Researcher: The target is the glutaredoxin-like protein from Oenococcus oeni: MLIKVYTDQSIQSVATKKCLSNHHVDFKEIKAIGNKKVFDYLRKVKAKMLPYVETENDSWSGYRPDRLRKMIENKS

The starting nanobody, numbered sequentially along its chain, is: QWQLVESGGGLVQAGGSLRLSCTASGFTISNFIMGWYRQTAGNEREWVALIDDGGSQIYADSVKGRFTISRDNAKNTVYLQMNSLKPEDTAVYYCTALDDRIGGVGKVYWGQGTPVTVSS

The predicted pose of the binder on its target:
Amino acid sequence: MLIKVYTDQSIQSVATKKCLSNHHVDFKEIKAIGNKKVFDYLRKVKAKMLPYVETENDSWSGYRPDRLRKMIENKS
Amino acid sequence: QWQLVESGGGLVQAGGSLRLSCTASGFTISNFIMGWYRQTAGNEREWVALIDDGGSQIYADSVKGRFTISRDNAKNTVYLQMNSLKPEDTAVYYCTALDDRIGGVGKVYWGQGTPVTVSS
Repeated sequence: MLIKVYTDQSIQSVATKKCLSNHHVDFKEIKAIGNKKVFDYLRKVKAKMLPYVETENDSWSGYRPDRLRKMIENKS
Repeated sequence: QWQLVESGGGLVQAGGSLRLSCTASGFTISNFIMGWYRQTAGNEREWVALIDDGGSQIYADSVKGRFTISRDNAKNTVYLQMNSLKPEDTAVYYCTALDDRIGGVGKVYWGQGTPVTVSS
């Protein structure tokens, strides 16, 4: 399962990455600052803020411990 | 009202040490992720360190091995121990708290900052 995390330098982005790493969840970090192609994509998908997290079946903006917990619980 | 108040900043020689404190009032830090940022004039705030509710820590590459973040939930306080200070560490240091409660929306609180000057 591919998980993408679009990040900036906010504590929400740092905390999201730390949560996934501490629970051994593999993800691809995509740094958004200074990247016009990434910014255009985030606008297209209407991401409201960073971090923006995409999984196969879900997406969300910001630091979401409820969503992160669900994702971790589904991991075998 | 809830506040974060930093203290412990000041002037120090390169190679020296400083310990910053950040005390919360109006809320308890037990279910908050705590962090430190720093800012030089004309620049964006730069992340320095984070400690989660369980005490697990991470650091920016520029401070690894020199800085240590810790928390004392009983005193409602987070610390940043800064060793082997360099002139590049000169900045205003800000404490920050991220709401980690399951029902929360990830609200962020900031302190007012404590200045640190490292002279060569």

Modeller: Every structure and effect here comes from a computational prediction, with nothing measured in a lab.

Researcher: The first trial combines I58E in the binder's CDR2 with I102G in CDR3. I58 lies against target V14 and K18, and I102 against target P65 and R69. What happens?

Modeller: The predicted effect is positive, so this becomes the parent sequence. E58 keeps both contacts and adds a salt bridge to K18, while G102 hydrogen-bonds to target D66, backbone to backbone. The charge pairing plausibly helps, but this trial cannot separate the swaps.

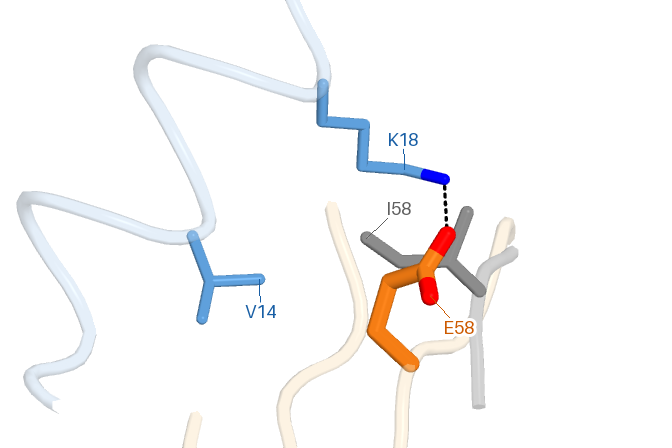
I58E beside target V14 and K18, with the old side chain gray, the new one orange and target residues blue. These views use one predicted model apiece and draw its polar contacts as dashes; only those that persist from model to model count as bonds in the text.

Researcher: What about G102L with V108D? Binder G102 has that backbone bond, and V108 rests on target Q12.

Modeller: The pair is predicted to weaken binding, and the parent sequence stays. L102 trades the bond for contact with target P65 and R69, while D108 meets target I11 and hydrogen-bonds to Q12. Binder E58 also loses its salt bridge, so the lost interactions may outweigh the new ones.

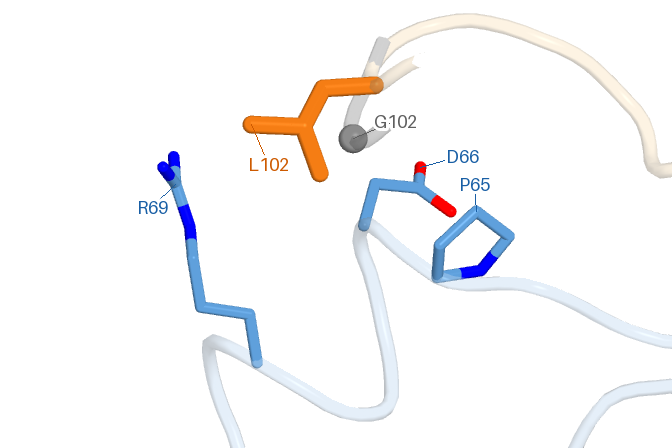
G102L with target P65, D66 and R69.

Researcher: And M34V with S56Q? M34, in CDR1, only grazes target I11, while S56, in CDR2, hydrogen-bonds to target K18.

Modeller: They are expected to reduce affinity sharply. V34 remains marginal, and Q56 gives up the bond, merely brushing target N22. Glutamine may be too long to bond where serine does, though the swap at 34 could also disturb the nanobody's core.

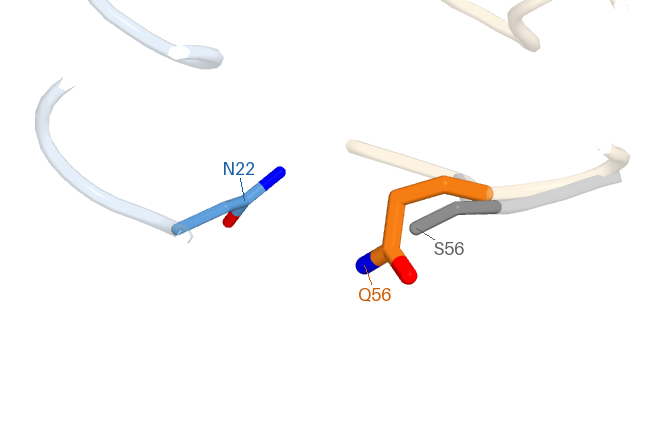
S56Q near target N22, with the old binder laid onto the new pose.

Researcher: How do Q57R and R101Y fare? Binder Q57 has only faint contact with target K18, as R101 does with target P65.

Modeller: The predicted effect is strongly negative. R57 stays at the fringe, and Y101 finds no stable partner. An added positive charge near K18 could be unfavorable, but the contacts don't explain so large a drop.

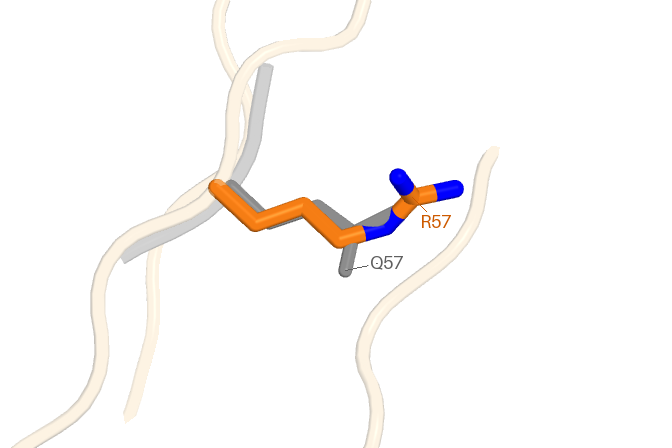
Q57R, with no target residue close enough to be drawn.

Researcher: In CDR1, I33 sits against target I11 and Y63. What does I33F do?

Modeller: This swap is predicted to weaken binding greatly. F33 leaves both partners and touches target A15 instead. The rigid ring probably fits poorly in a space that suits branched isoleucine, even though both are hydrophobic.

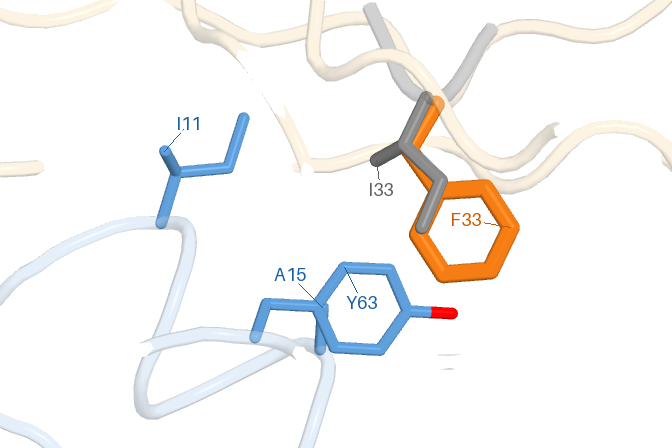
I33F with target I11, A15 and Y63.

Researcher: Take L50R with G104F. L50, in CDR2, covers target I11 and V14, while G104, in CDR3, skims target R64, P65 and D66.

Modeller: Expected affinity falls steeply. The binder shifts, with R50 hydrogen-bonding to the backbone of target Q9 and F104 just reaching target C19. Binder Y37 loses its bond to the backbone of target I11. Placing a charge on a hydrophobic patch is a likely cause, though the bulk at 104 may contribute.

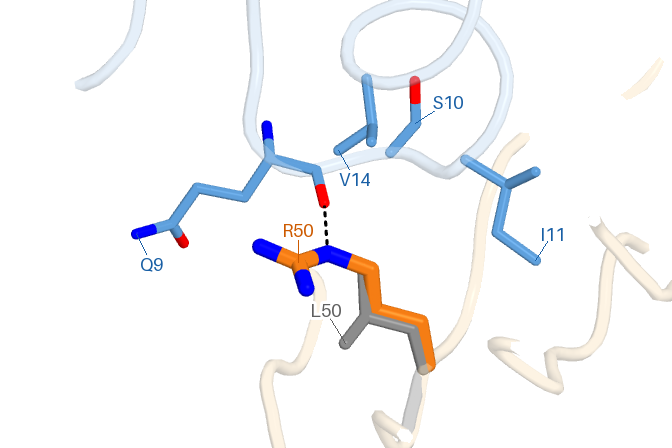
L50R with target Q9, S10, I11 and V14, the old binder laid onto the new pose.

Researcher: The parent sequence still has G102 bonded to the backbone of target D66. What about G102R?

Modeller: It is predicted to strengthen binding and joins E58 in the parent sequence. R102 lies along target R69 and forms a salt bridge with target E73. Its long reach to that acidic partner seems to more than repay the lost backbone bond.

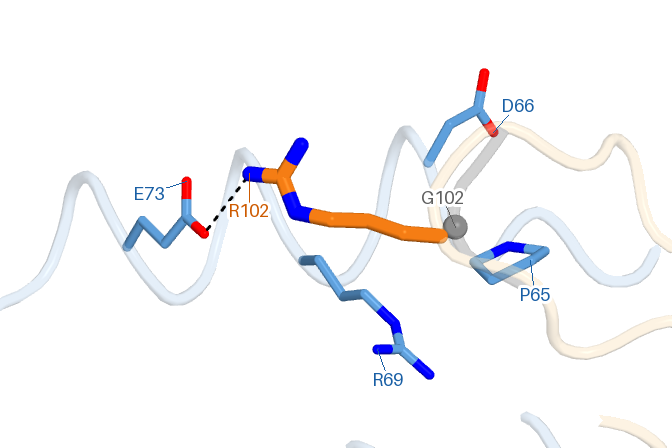
G102R with target P65, D66, R69 and E73.

Researcher: Binder E58 touches target V14 and pairs with target K18. What follows from E58K?

Modeller: A large negative effect is predicted. The binder settles into a different pose, with K58 against target Q9, and binder I33 loses target Y63. Repulsion between the new lysine and K18 is the likely reason.

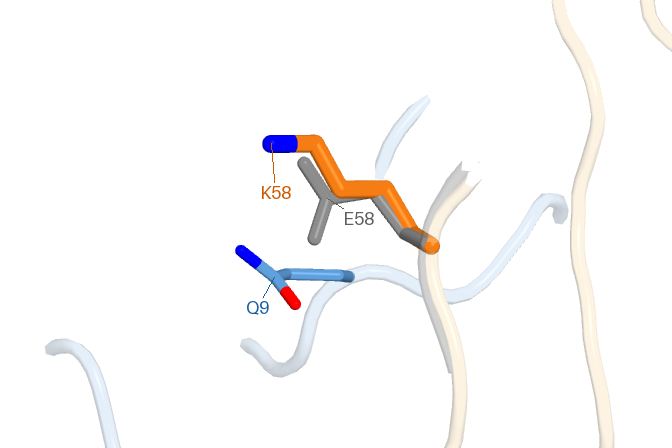
E58K with target Q9, the old binder laid onto the new pose.

Researcher: And D99K, in CDR3? D99 makes only glancing contact with target Y63 and P65.

Modeller: That is expected to reduce affinity substantially. K99 has no steady hold on the target, so direct contacts offer little explanation. The aspartate may support the loop's shape, or its charge may suit a region containing target R64 and R69.

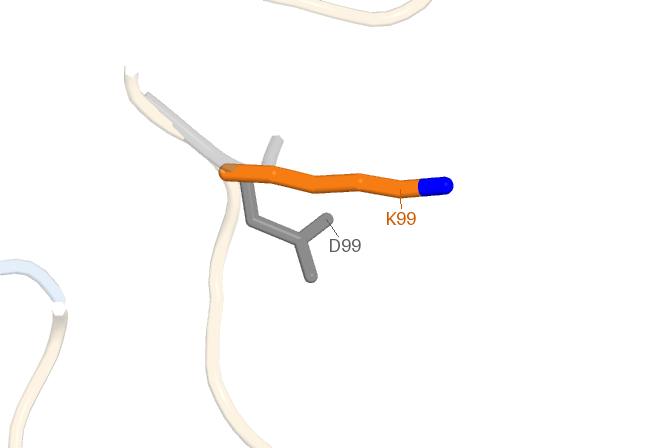
D99K, with no target residue near enough to be shown.

Researcher: Binder L98 nestles among target I11, Q12 and Y63. How does L98W compare?

Modeller: Predicted binding is far weaker. The variant cannot be placed reliably on the target, so its contacts are unknown. Tryptophan is plausibly too large for the space leucine fills.

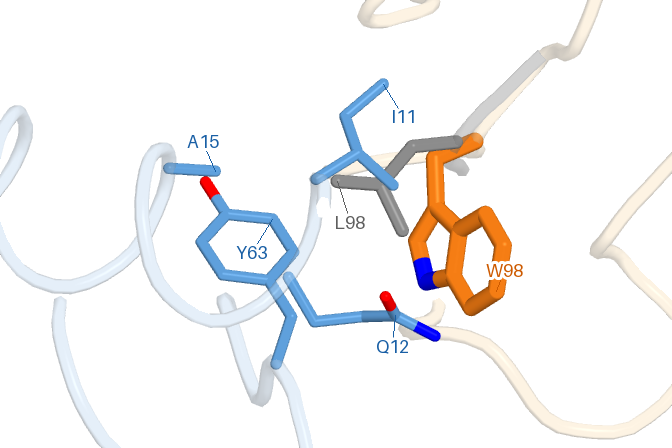
L98W laid onto the earlier design's pose, with target I11, Q12, A15 and Y63.

Researcher: E58I restores the binder's starting residue where glutamate contacts target V14 and K18. What is the effect?

Modeller: It is predicted to weaken binding markedly, so E58 stays. I58 still touches K18 but loses V14 and cannot form the salt bridge. Binder D52 pairs with K18 instead, apparently without compensating. This single swap supports the value of a negative charge at 58.

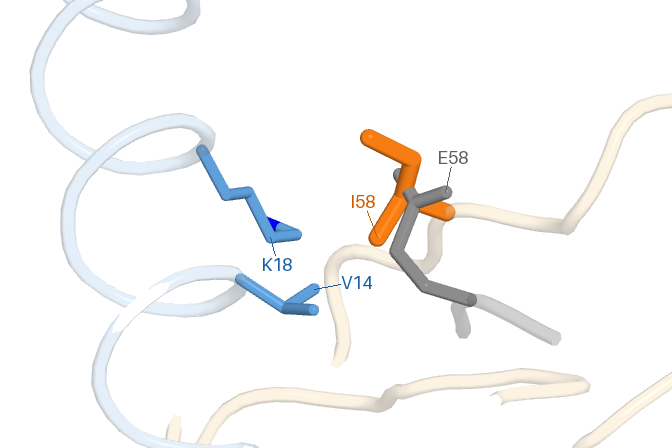
E58I with target V14 and K18.

Researcher: Consider S56T with G104Q. Binder S56 hydrogen-bonds to target K18, and G104 lies just within reach of target P65 and D66.

Modeller: Together they have a strongly negative predicted effect. T56 loses the bond despite keeping a hydroxyl, and Q104 remains peripheral. Threonine's methyl group may misalign that hydroxyl, or CDR3 may need glycine's flexibility at 104.

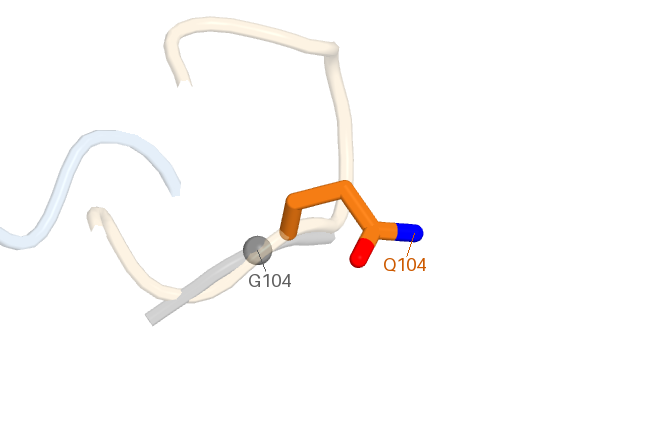
G104Q, with no target residue close enough to appear.

Researcher: What about S56Y with L98V? Binder S56 has its bond to target K18, and L98 contacts target I11, Q12 and Y63.

Modeller: These swaps are expected to reduce affinity greatly. The pose shifts, Y56 meets target C19, and binder E58 loses its salt bridge. V98 keeps I11 and Q12 but misses Y63. Tyrosine may be too bulky, valine too short, or both.

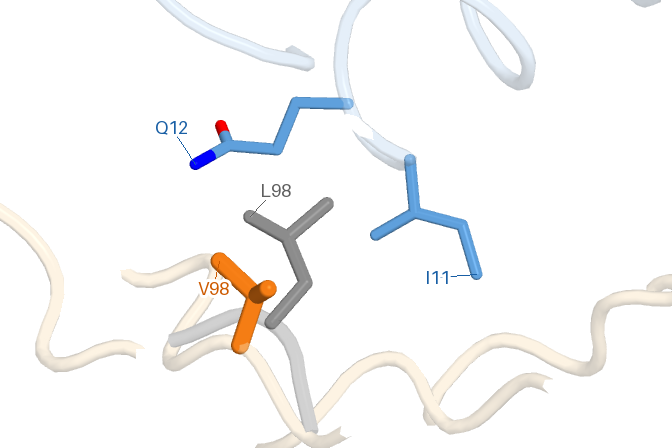
L98V with target I11 and Q12, the old binder laid onto the new pose.

Researcher: Another trial pairs L50R with T96V. Binder L50 now rests on target I11, V14 and K18, while T96 hardly reaches I11.

Modeller: The prediction is for much weaker binding. V96 gains contact with I11, but the binder shifts and its Y37 loses that residue. R50 again bonds to the backbone of target Q9. Both trials containing L50R move the pose, which suggests arginine suits this patch poorly, though neither isolates it.

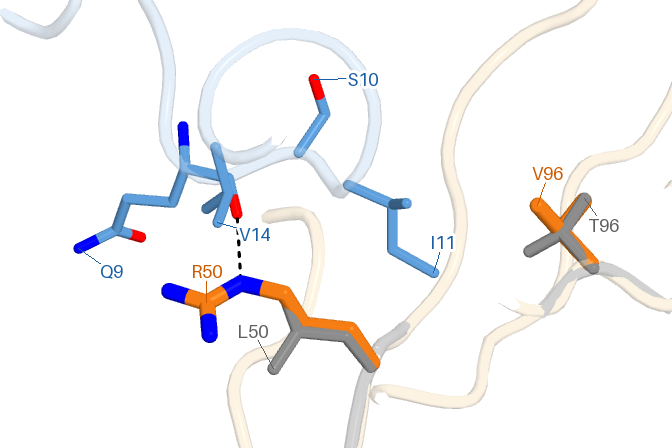
L50R and T96V with target Q9, S10, I11 and V14, the old binder laid onto the new pose.

Researcher: And E58Y with R101N? Binder E58 contacts target V14 and forms the salt bridge to K18, while R101 brushes target P65.

Modeller: The predicted effect is negative and large. Y58 lies against K18 without a charge to offer, binder S56 loses its bond to that lysine, and N101 stays marginal. This fits the other losses of E58, though R101N may share responsibility.

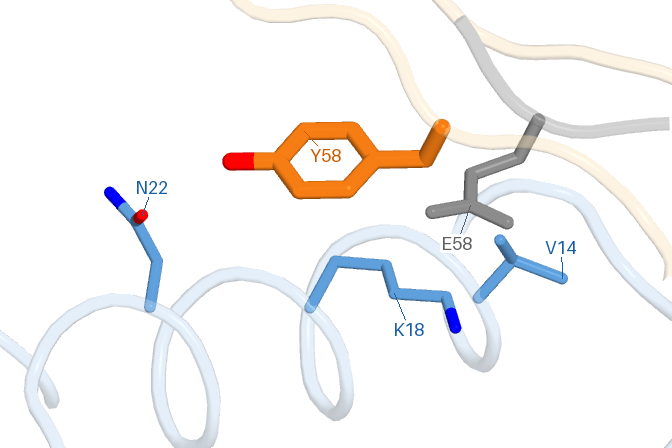
E58Y with target V14, K18 and N22.

Researcher: What do D53T and R102G do? D53, in CDR2, has no stable target contact, while binder R102 touches target R69 and pairs with E73.

Modeller: They are expected to enhance affinity, and both enter the parent sequence. T53 has no stable contact either, and G102 only skims target P65, D66 and R69. Elsewhere, binder L50 gains target A15, and binder G106 forms a backbone-to-backbone hydrogen bond with target Y63. Only D53T separates this design from the lower-ranked product of the first trial, so that swap appears helpful. Its own contacts don't show why, and it may act through loop shape.

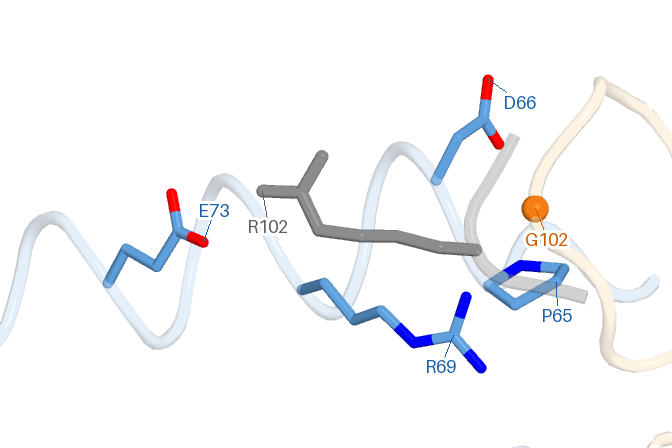
R102G with target P65, D66, R69 and E73.

Researcher: Which design is best overall?

Modeller: That last one, which carries D53T, I58E and I102G relative to the start and is predicted to bind far more strongly: QWQLVESGGGLVQAGGSLRLSCTASGFTISNFIMGWYRQTAGNEREWVALIDTGGSQEYADSVKGRFTISRDNAKNTVYLQMNSLKPEDTAVYYCTALDDRGGGVGKVYWGQGTPVTVSS

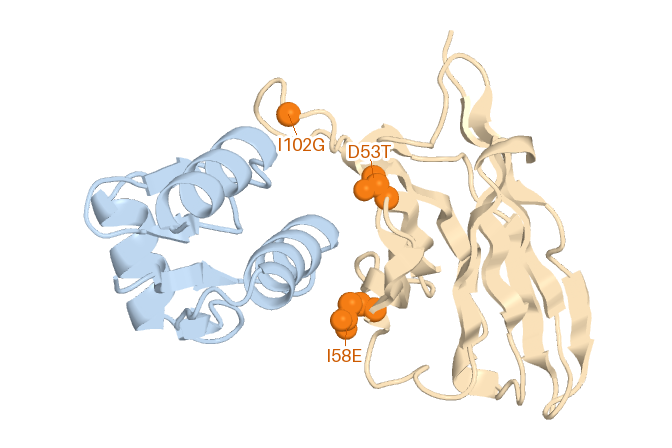
The whole final complex, with the target pale blue, the binder pale orange and side chains that differ from the start as orange spheres.

Researcher: So what does this target want from a binder?

Modeller: The predictions favor a closely fitted hydrophobic center. Binder framework residues Y37 and W47, together with L50, cover the patch formed by target I11, V14 and A15, and Y37 also bonds to the I11 backbone. Binder I33 and L98 meet target Y63, while L98 and V108 meet target Q12. Medium-sized aliphatic side chains are favored at 33, 50 and 98.

Around that center, the clearest preference is for glutamate at binder position 58 facing target K18, with a small hydrogen-bonding serine at 56 alongside. In CDR3, D100 bonds to target Y63 and pairs with target R69, V105 rests on target R64, and G106 bonds to the Y63 backbone. Binder position 102 accommodates glycine or arginine, with arginine ahead in the only direct comparison, and threonine is favored over aspartate at 53.

The predictions argue against large rings at binder positions 33 and 98, losing the acid at 58, and lysine at 99. Paired swaps also cast doubt on arginine at 50 and larger residues at 56 or 104. Even positions with little target contact call for care, since swaps there can greatly weaken predicted binding.